The binder covers a strand-rich surface of the RNA chaperone Hfq from an Acidobacteriota bacterium, taking in an exposed strand edge, nearby hydrophobic side chains and a loop with charged and aromatic residues.

Target sequence: MSDEQDLQNAYLNRLRREGQRVAVWLVSGKRLVGRVKGHDRFTVLLDLGGSEQLIFKHAMAAISPYREREAPSASV

Starting minibinder, 91 residues: SSSFSREFEEAVRSLIEEVARNPKRAAEIFFSYFRELAERMESREEAERAVMEAAKIVVERANVSIRIIIGDKTYRIRSEDGKAVVEEVDQ

Computed backbone of the complex, before any changes:
């Protein structure tokens, strides 16, 4: 069953509609912070604030809402 | 097949024209055109090849730069002397 893919698409749609910044953790170990501008079967379009990157979903380990105070701040 | 290749080429030509009219929106326009083609791809590997080939053509013809992340690598496709150059870059 593709229920996990349906849930992932719904989550990405919500992130795109809300327009909030997200943190994307790549399988390479790098982190990107930007806004989800779109997604399709294989990819996510992420806007980093003046540059946009097309990211294959297979390259993404995780995506979550970005916390404003993730540097040495109180947000964990 | 030749019909897939022709449809691909027609989509890329339309994409180039739209990007030329709105170069600041190049990545968004590129994504919107290839979303439809991605639905017909049978594998991620096929989609990766199609995206890279189309990106080279668009970058070369529209003189824009596009970043694409595949696997553990980031590629920047840009125009140098009227030709597409694909560079592996660090993020």
């Amino acid at each position: 069953m593709s229920d996990e893919q349906d849930l992932q698409n719904a989550y990405l749609n919500r992130l795109r509609r809300e327009g909030q910044r997200v943190a994307v953790w790549l399988v390479s170990g790098k982190r990107l912070v930007g806004r989800v501008k779109g997604h399709d079967r294989f990819t996510v379009l992420l806007d980093l604030g003046g540059s946009e990157q097309l990211i294959f979903k297979h390259a993404m380990a995780a995506i979550s809402p970005y916390r404003e105070r993730e540097a040495p701040s109180a947000s964990v | 097949s030749s019909s897939f290749s022709r449809e691909f080429e027609e989509a890329v030509r339309s994409l180039i024209e739209e990007v030329a009219r709105n170069p600041k929106r190049a990545a968004e326009i590129f994504f919107s055109y290839f979303r439809e083609l991605a639905e017909r791809m049978e594998s991620r590997e096929e989609a990766e090849r199609a995206v890279m080939e189309a990106a080279k053509i668009v970058v070369e013809r529209a003189n824009v730069s596009i970043r694409i992340i595949i696997g553990d690598k980031t590629y920047r496709i840009r125009s140098e002397d009227g030709k597409a150059v694909v560079e592996e870059v660090d993020q």

Every complex described here is a computed model, and every binding outcome is a prediction drawn from such models, not a measurement. Mutations are always in the binder and are made on the working design, the best-ranked sequence so far.

## Design 1: F30W/I68L

Binder Phe30, in helix 2, rests on target Leu54, and Ile68, in strand 1, on target Phe56. With both mutated, predicted binding is greatly reduced. Trp30 finds no steady contact, Leu68 shifts to target Leu54, and binder Arg67 loses its backbone hydrogen bond to that residue. Disturbed strand pairing may outweigh a new salt bridge from binder Arg35 to target Asp40.

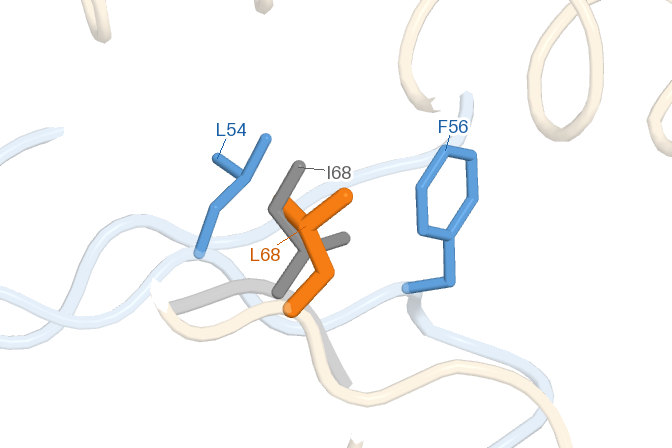
I68L beside target Leu54 and Phe56, with the old side chain gray, the new one orange and target residues blue. Here and below, any dashes link polar atoms that lie close in one sampled model; the description keeps to bonds found in a majority of the models.

## Design 2: E42I/D72F

In the binder's loops, Glu42 grazes target Arg41 and Asp72 lies against target Ser28. The mutant ranks worse. Ile42 makes a backbone hydrogen bond to target Arg41 and Phe72 adds contact with target Val27, gains that do not explain the result.

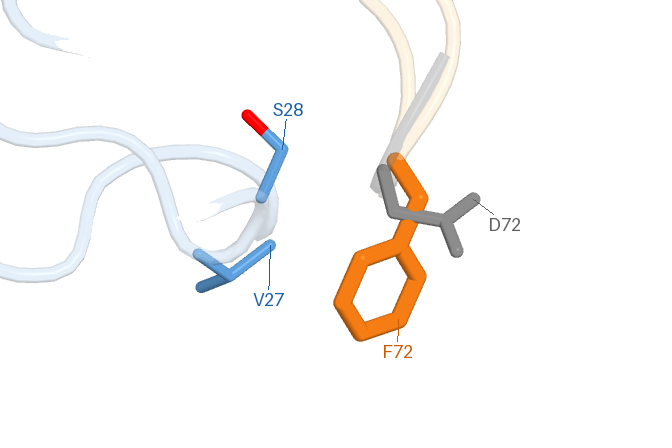
D72F with target Val27 and Ser28.

## Design 3: E42Q/I69W

Binder Glu42, at the fringe of target Arg41, changes along with Ile69, which touches target Leu26 and Ile55 and pairs with the backbone of Leu54 and Phe56. Predicted binding is sharply reduced, and the binder cannot be placed reliably. Tryptophan may be too bulky for the paired strands, though its effect is not isolated.

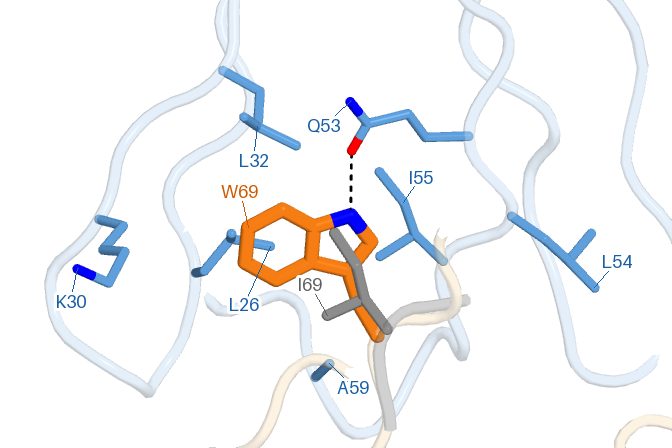
I69W among target Leu26, Leu32 and Ile55.

## Design 4: A38V/I68V

Valine replaces binder Ala38, which touches target Phe42, and Ile68, which touches target Phe56. Predicted binding is essentially unchanged, and neither mutation is kept. Both contacts survive and Val38 also reaches target Asp40, suggesting that these modest size changes fit.

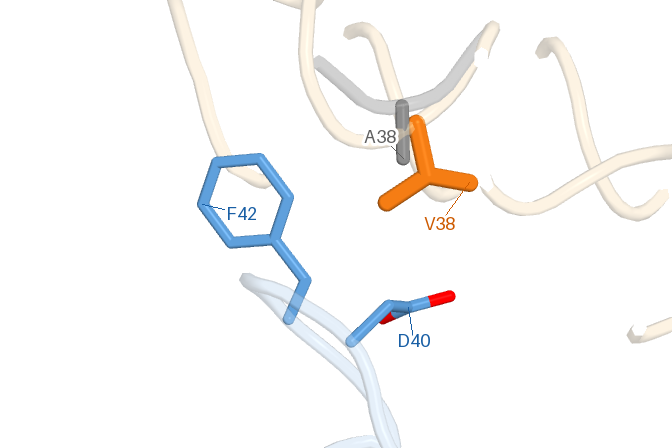
A38V next to target Asp40 and Phe42.

## Design 5: F31Y/E48W/I68F

Binder Phe31 lies across target Gly38, His39, Asp40, Leu45 and Leu54, while binder Glu48 and Ile68 meet target Phe56. This design ranks far worse, with no dependable binding arrangement. Three larger side chains plausibly crowd the interface.

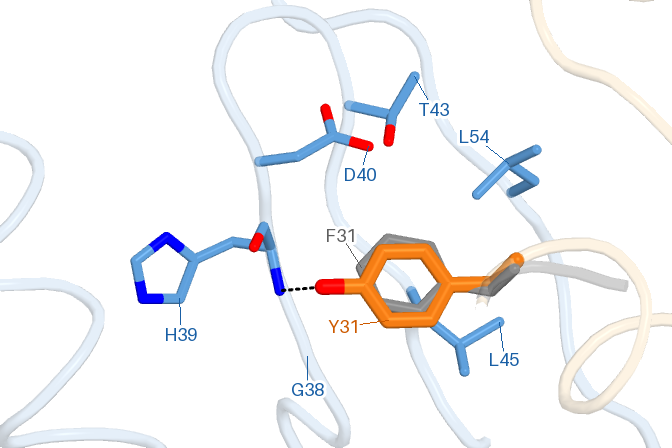
F31Y with target His39, Asp40, Leu45 and Leu54.

## Design 6: F30Y/A47S/Q91N

Binder Phe30, Ala47 and Gln91 contact target Leu54, Phe42 and Lys30, respectively. Mutating all three greatly reduces predicted binding and leaves the binder's position uncertain. Adding hydroxyl groups at two hydrophobic contacts is a possible cause.

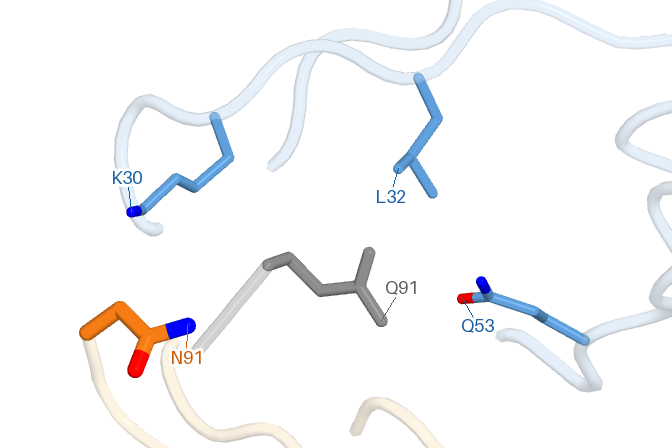
Q91N, overlaid on the working design's pose, near target Lys30, Leu32 and Gln53.

## Design 7: E28D/E48D

Binder Glu28 makes a backbone hydrogen bond to target Glu52 despite their like charges, and binder Glu48 leans on target Phe56. Shortened at both positions, the design ranks far worse. No convincing complex emerges. Since charge is conserved, lost reach or aspartate's poorer fit in helices may be responsible.

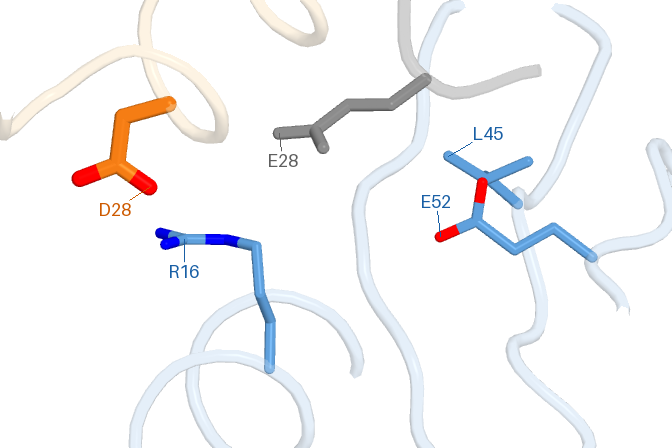
E28D, overlaid on the working design's pose, with target Arg16, Leu45 and Glu52.

## Design 8: A27S/F30L/I70V

Binder Ala27 sits against target Glu52, Phe30 against target Leu54, and Ile70 against target Phe56. Predicted binding is reduced. All three contacts persist, and binder Glu28 gains a salt bridge to target Lys37, so the contacts offer no clear reason.

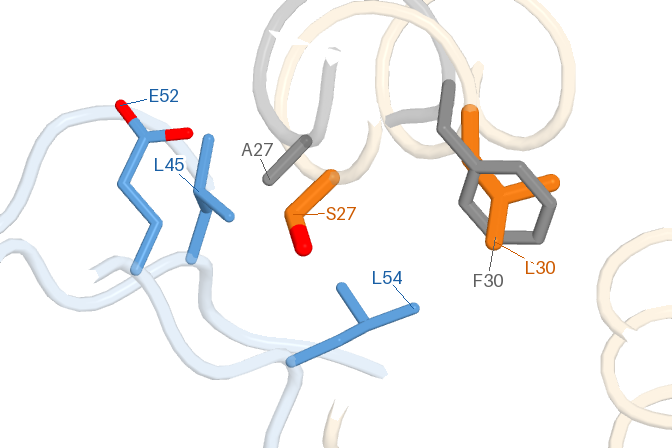
A27S/F30L beside target Leu45, Glu52 and Leu54.

## Design 9: A38S/A47E

Both binder alanines touch target Phe42, and replacing them gives a design that ranks much worse. Ser38 only skims the target loop. Glu47 touches target Phe42 and Phe56 but brings its negative charge near target Asp40, where repulsion probably contributes.

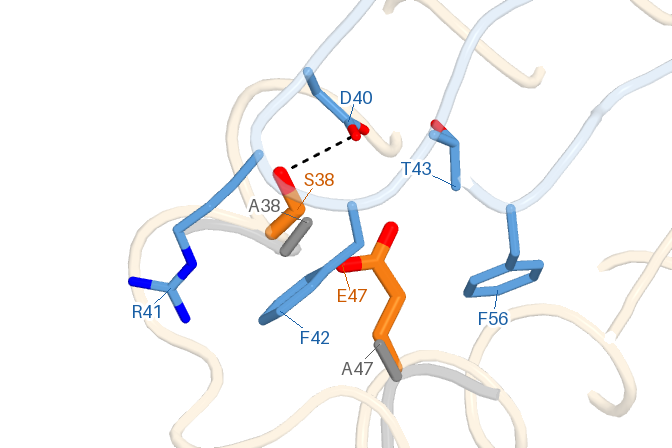
A38S/A47E around target Asp40, Phe42 and Phe56.

## Design 10: E28K/R44K/E48P

Binder Glu28 neighbors target Glu52, Arg44 lies on target Phe42 and His58, and Glu48 on target Phe56. Predicted binding is strongly reduced. Lys28 removes the like-charge pairing, but Lys44 no longer reaches target His58. Pro48 keeps its contact yet may distort helix 3, since proline cannot donate a backbone hydrogen bond.

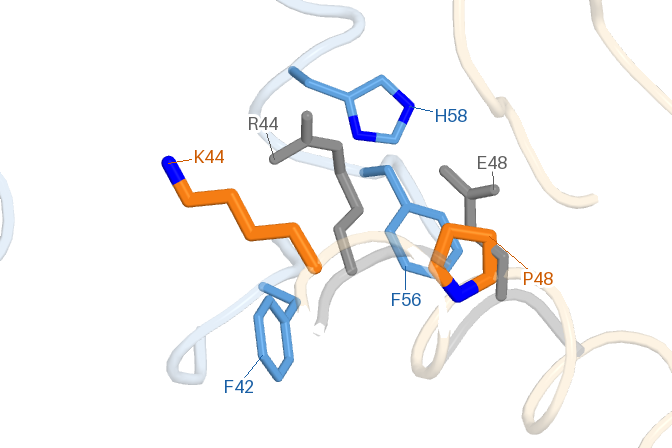
R44K/E48P with target Phe42, Phe56 and His58.

## Design 11: F30L/R67P

Binder Phe30 touches target Leu54, while binder Arg67 pairs with that residue's backbone and rests on target Gln53. The design ranks about the same and is not adopted. Leu30 makes only faint contact, and Pro67 has a backbone hydrogen bond to target Gln53 instead of Leu54. A new salt bridge from binder Glu28 to target Lys37 may help offset the losses.

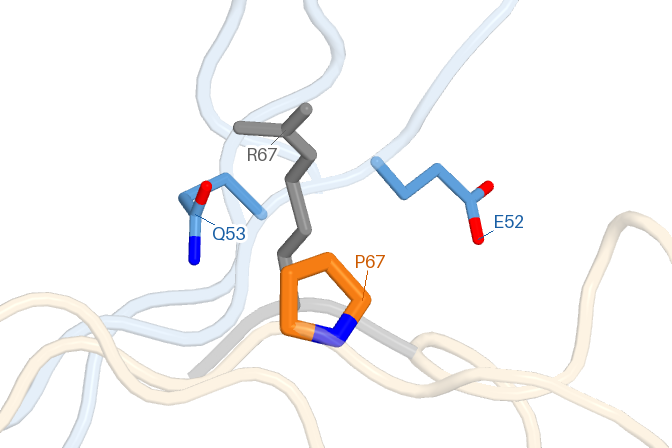
R67P alongside target Glu52 and Gln53.

## Design 12: E39F/R44M

Binder Glu39 brushes target Arg41, and binder Arg44 covers target Phe42 and His58. These hydrophobic replacements reduce predicted binding. Phe39 remains peripheral, while Met44 keeps both contacts and adds target Phe56, leaving the decline unexplained.

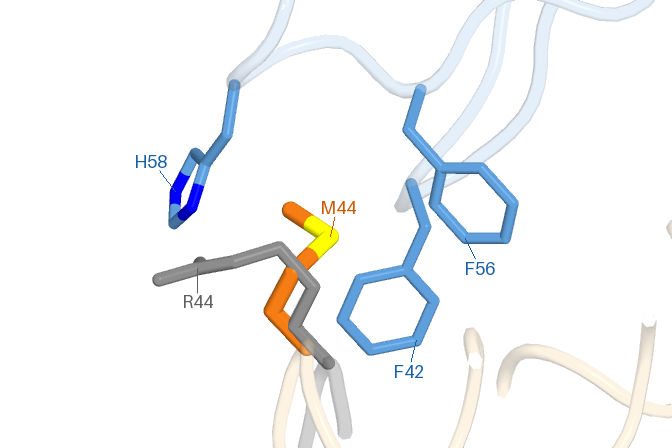
R44M against target Phe42, Phe56 and His58.

## Design 13: V51T/I69V

Binder Val51, in helix 3, meets target Phe56, and Ile69, in the paired strand, meets target Leu26 and Ile55. Predicted binding is improved, and this becomes the working design. Contacts and backbone pairing stay the same, so they reveal no cause. The smaller Val69 may sit more comfortably, but Thr51 could equally be responsible.

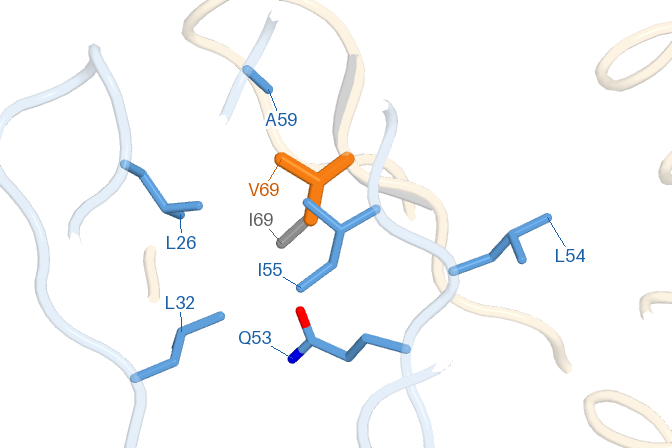
I69V among target Leu26, Leu54 and Ile55.

## Design 14: F31N/A38L

Binder Phe31 spans the patch around target Leu45 and Leu54, and binder Ala38 now makes a backbone hydrogen bond to target Arg41. The double mutant ranks far worse and has no trustworthy placement. Losing the broad aromatic contact is a likely cause, although Leu38 may share the blame.

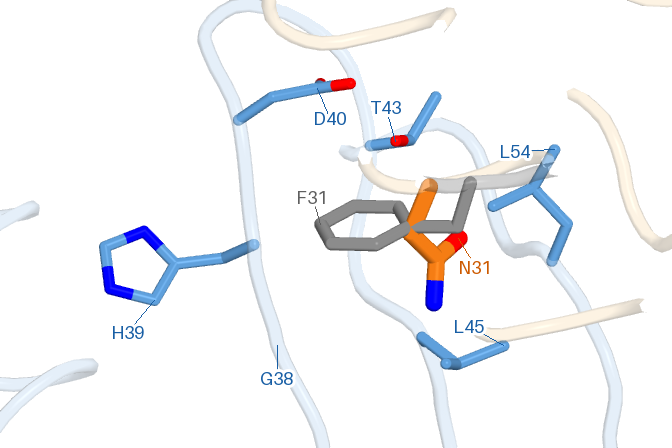
F31N, overlaid on the working design's pose, with target His39, Leu45 and Leu54.

## Design 15: A47R/E48M

In binder helix 3, Ala47 touches target Phe42 and Glu48 touches target Phe56. Predicted binding is greatly reduced. Both contacts remain and Arg47 forms a salt bridge with target Asp40, but binder Met41 leaves target Phe42 and binder Gln91 loses its hydrogen bond to target Lys30. Position 47 may prefer a small nonpolar residue to either charge.

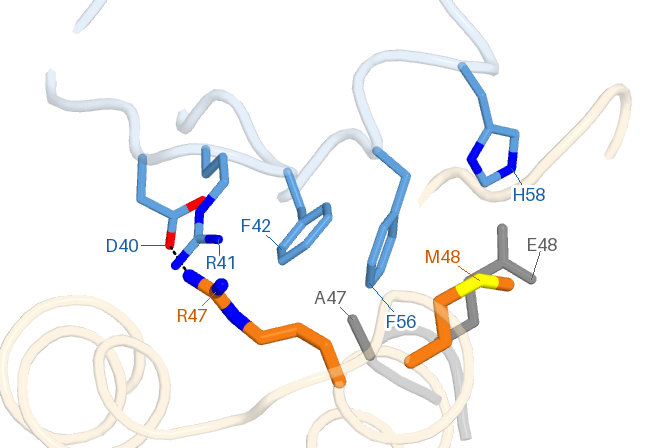
A47R/E48M near target Asp40, Phe42 and Phe56.

## Design 16: R35S/A38K

In binder helix 2, Arg35 rests on target Asp40, and Ala38 has its backbone hydrogen bond to target Arg41. The design ranks better, so both mutations carry forward. Ser35 hydrogen-bonds to target Asp40, while Lys38 forms a salt bridge with it and a hydrogen bond with target Thr43. This polar network probably outweighs the losses at binder Met41 and Gln91, the same ones seen in design 15.

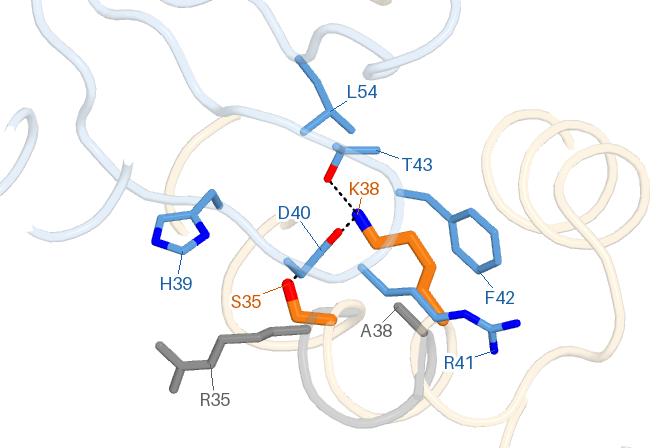
R35S/A38K with target Asp40, Arg41 and Thr43.

## Design 17: E9D/A27L/E39S

Binder Glu9, in helix 1, has no lasting target contact, and Ala27 hardly reaches target Leu45 and Glu52. Binder Glu39 now hydrogen-bonds to target Arg41 but lies near the like-charged target Asp40. Predicted binding is improved, and all three mutations are kept. Leu27 fills out against target Leu45, Glu52, Gln53 and Leu54, Ser39 retains a backbone hydrogen bond to target Arg41, and Asp9 stays uninvolved. Fuller packing and less repulsion may both help.

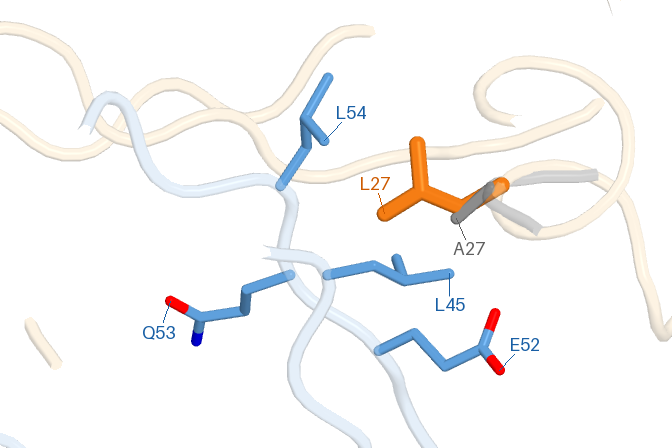
A27L beside target Leu45, Glu52, Gln53 and Leu54.

## What this surface favors

Design 17 is the overall best and ranks far better than the start, carrying E9D/A27L/R35S/A38K/E39S/V51T/I69V.

Final sequence: SSSFSREFDEAVRSLIEEVARNPKRALEIFFSYFSELKSRMESREEAERATMEAAKIVVERANVSIRIVIGDKTYRIRSEDGKAVVEEVDQ

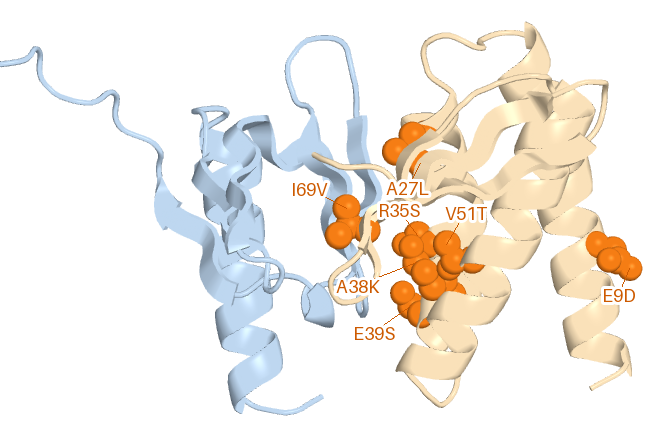
The final complex, with the target pale blue, the binder pale orange and side chains that differ from the start as orange spheres.

Because mutations always come in groups, preferences at single positions are inferences. The predictions favor a binder strand, residues 67 to 70, paired with the backbone of target Leu54 and Phe56, with compact branched side chains at 68 to 70. In helix 2, they favor hydrophobic Leu27, Phe30 and Phe31 over target Leu45 and Leu54. Around target Asp40, they favor a small hydrogen-bonding residue at binder position 35, lysine at 38 and a small neutral residue at 39. In helix 3, they favor Arg44 and Ala47 against target Phe42, and Glu48 and Thr51 against target Phe56.

The changes to avoid, judging by the worst-ranked designs, are replacing binder Phe31, Ala47 or Glu48, introducing larger aromatics at 30, 68 or 69, and placing negative charge beside target Asp40.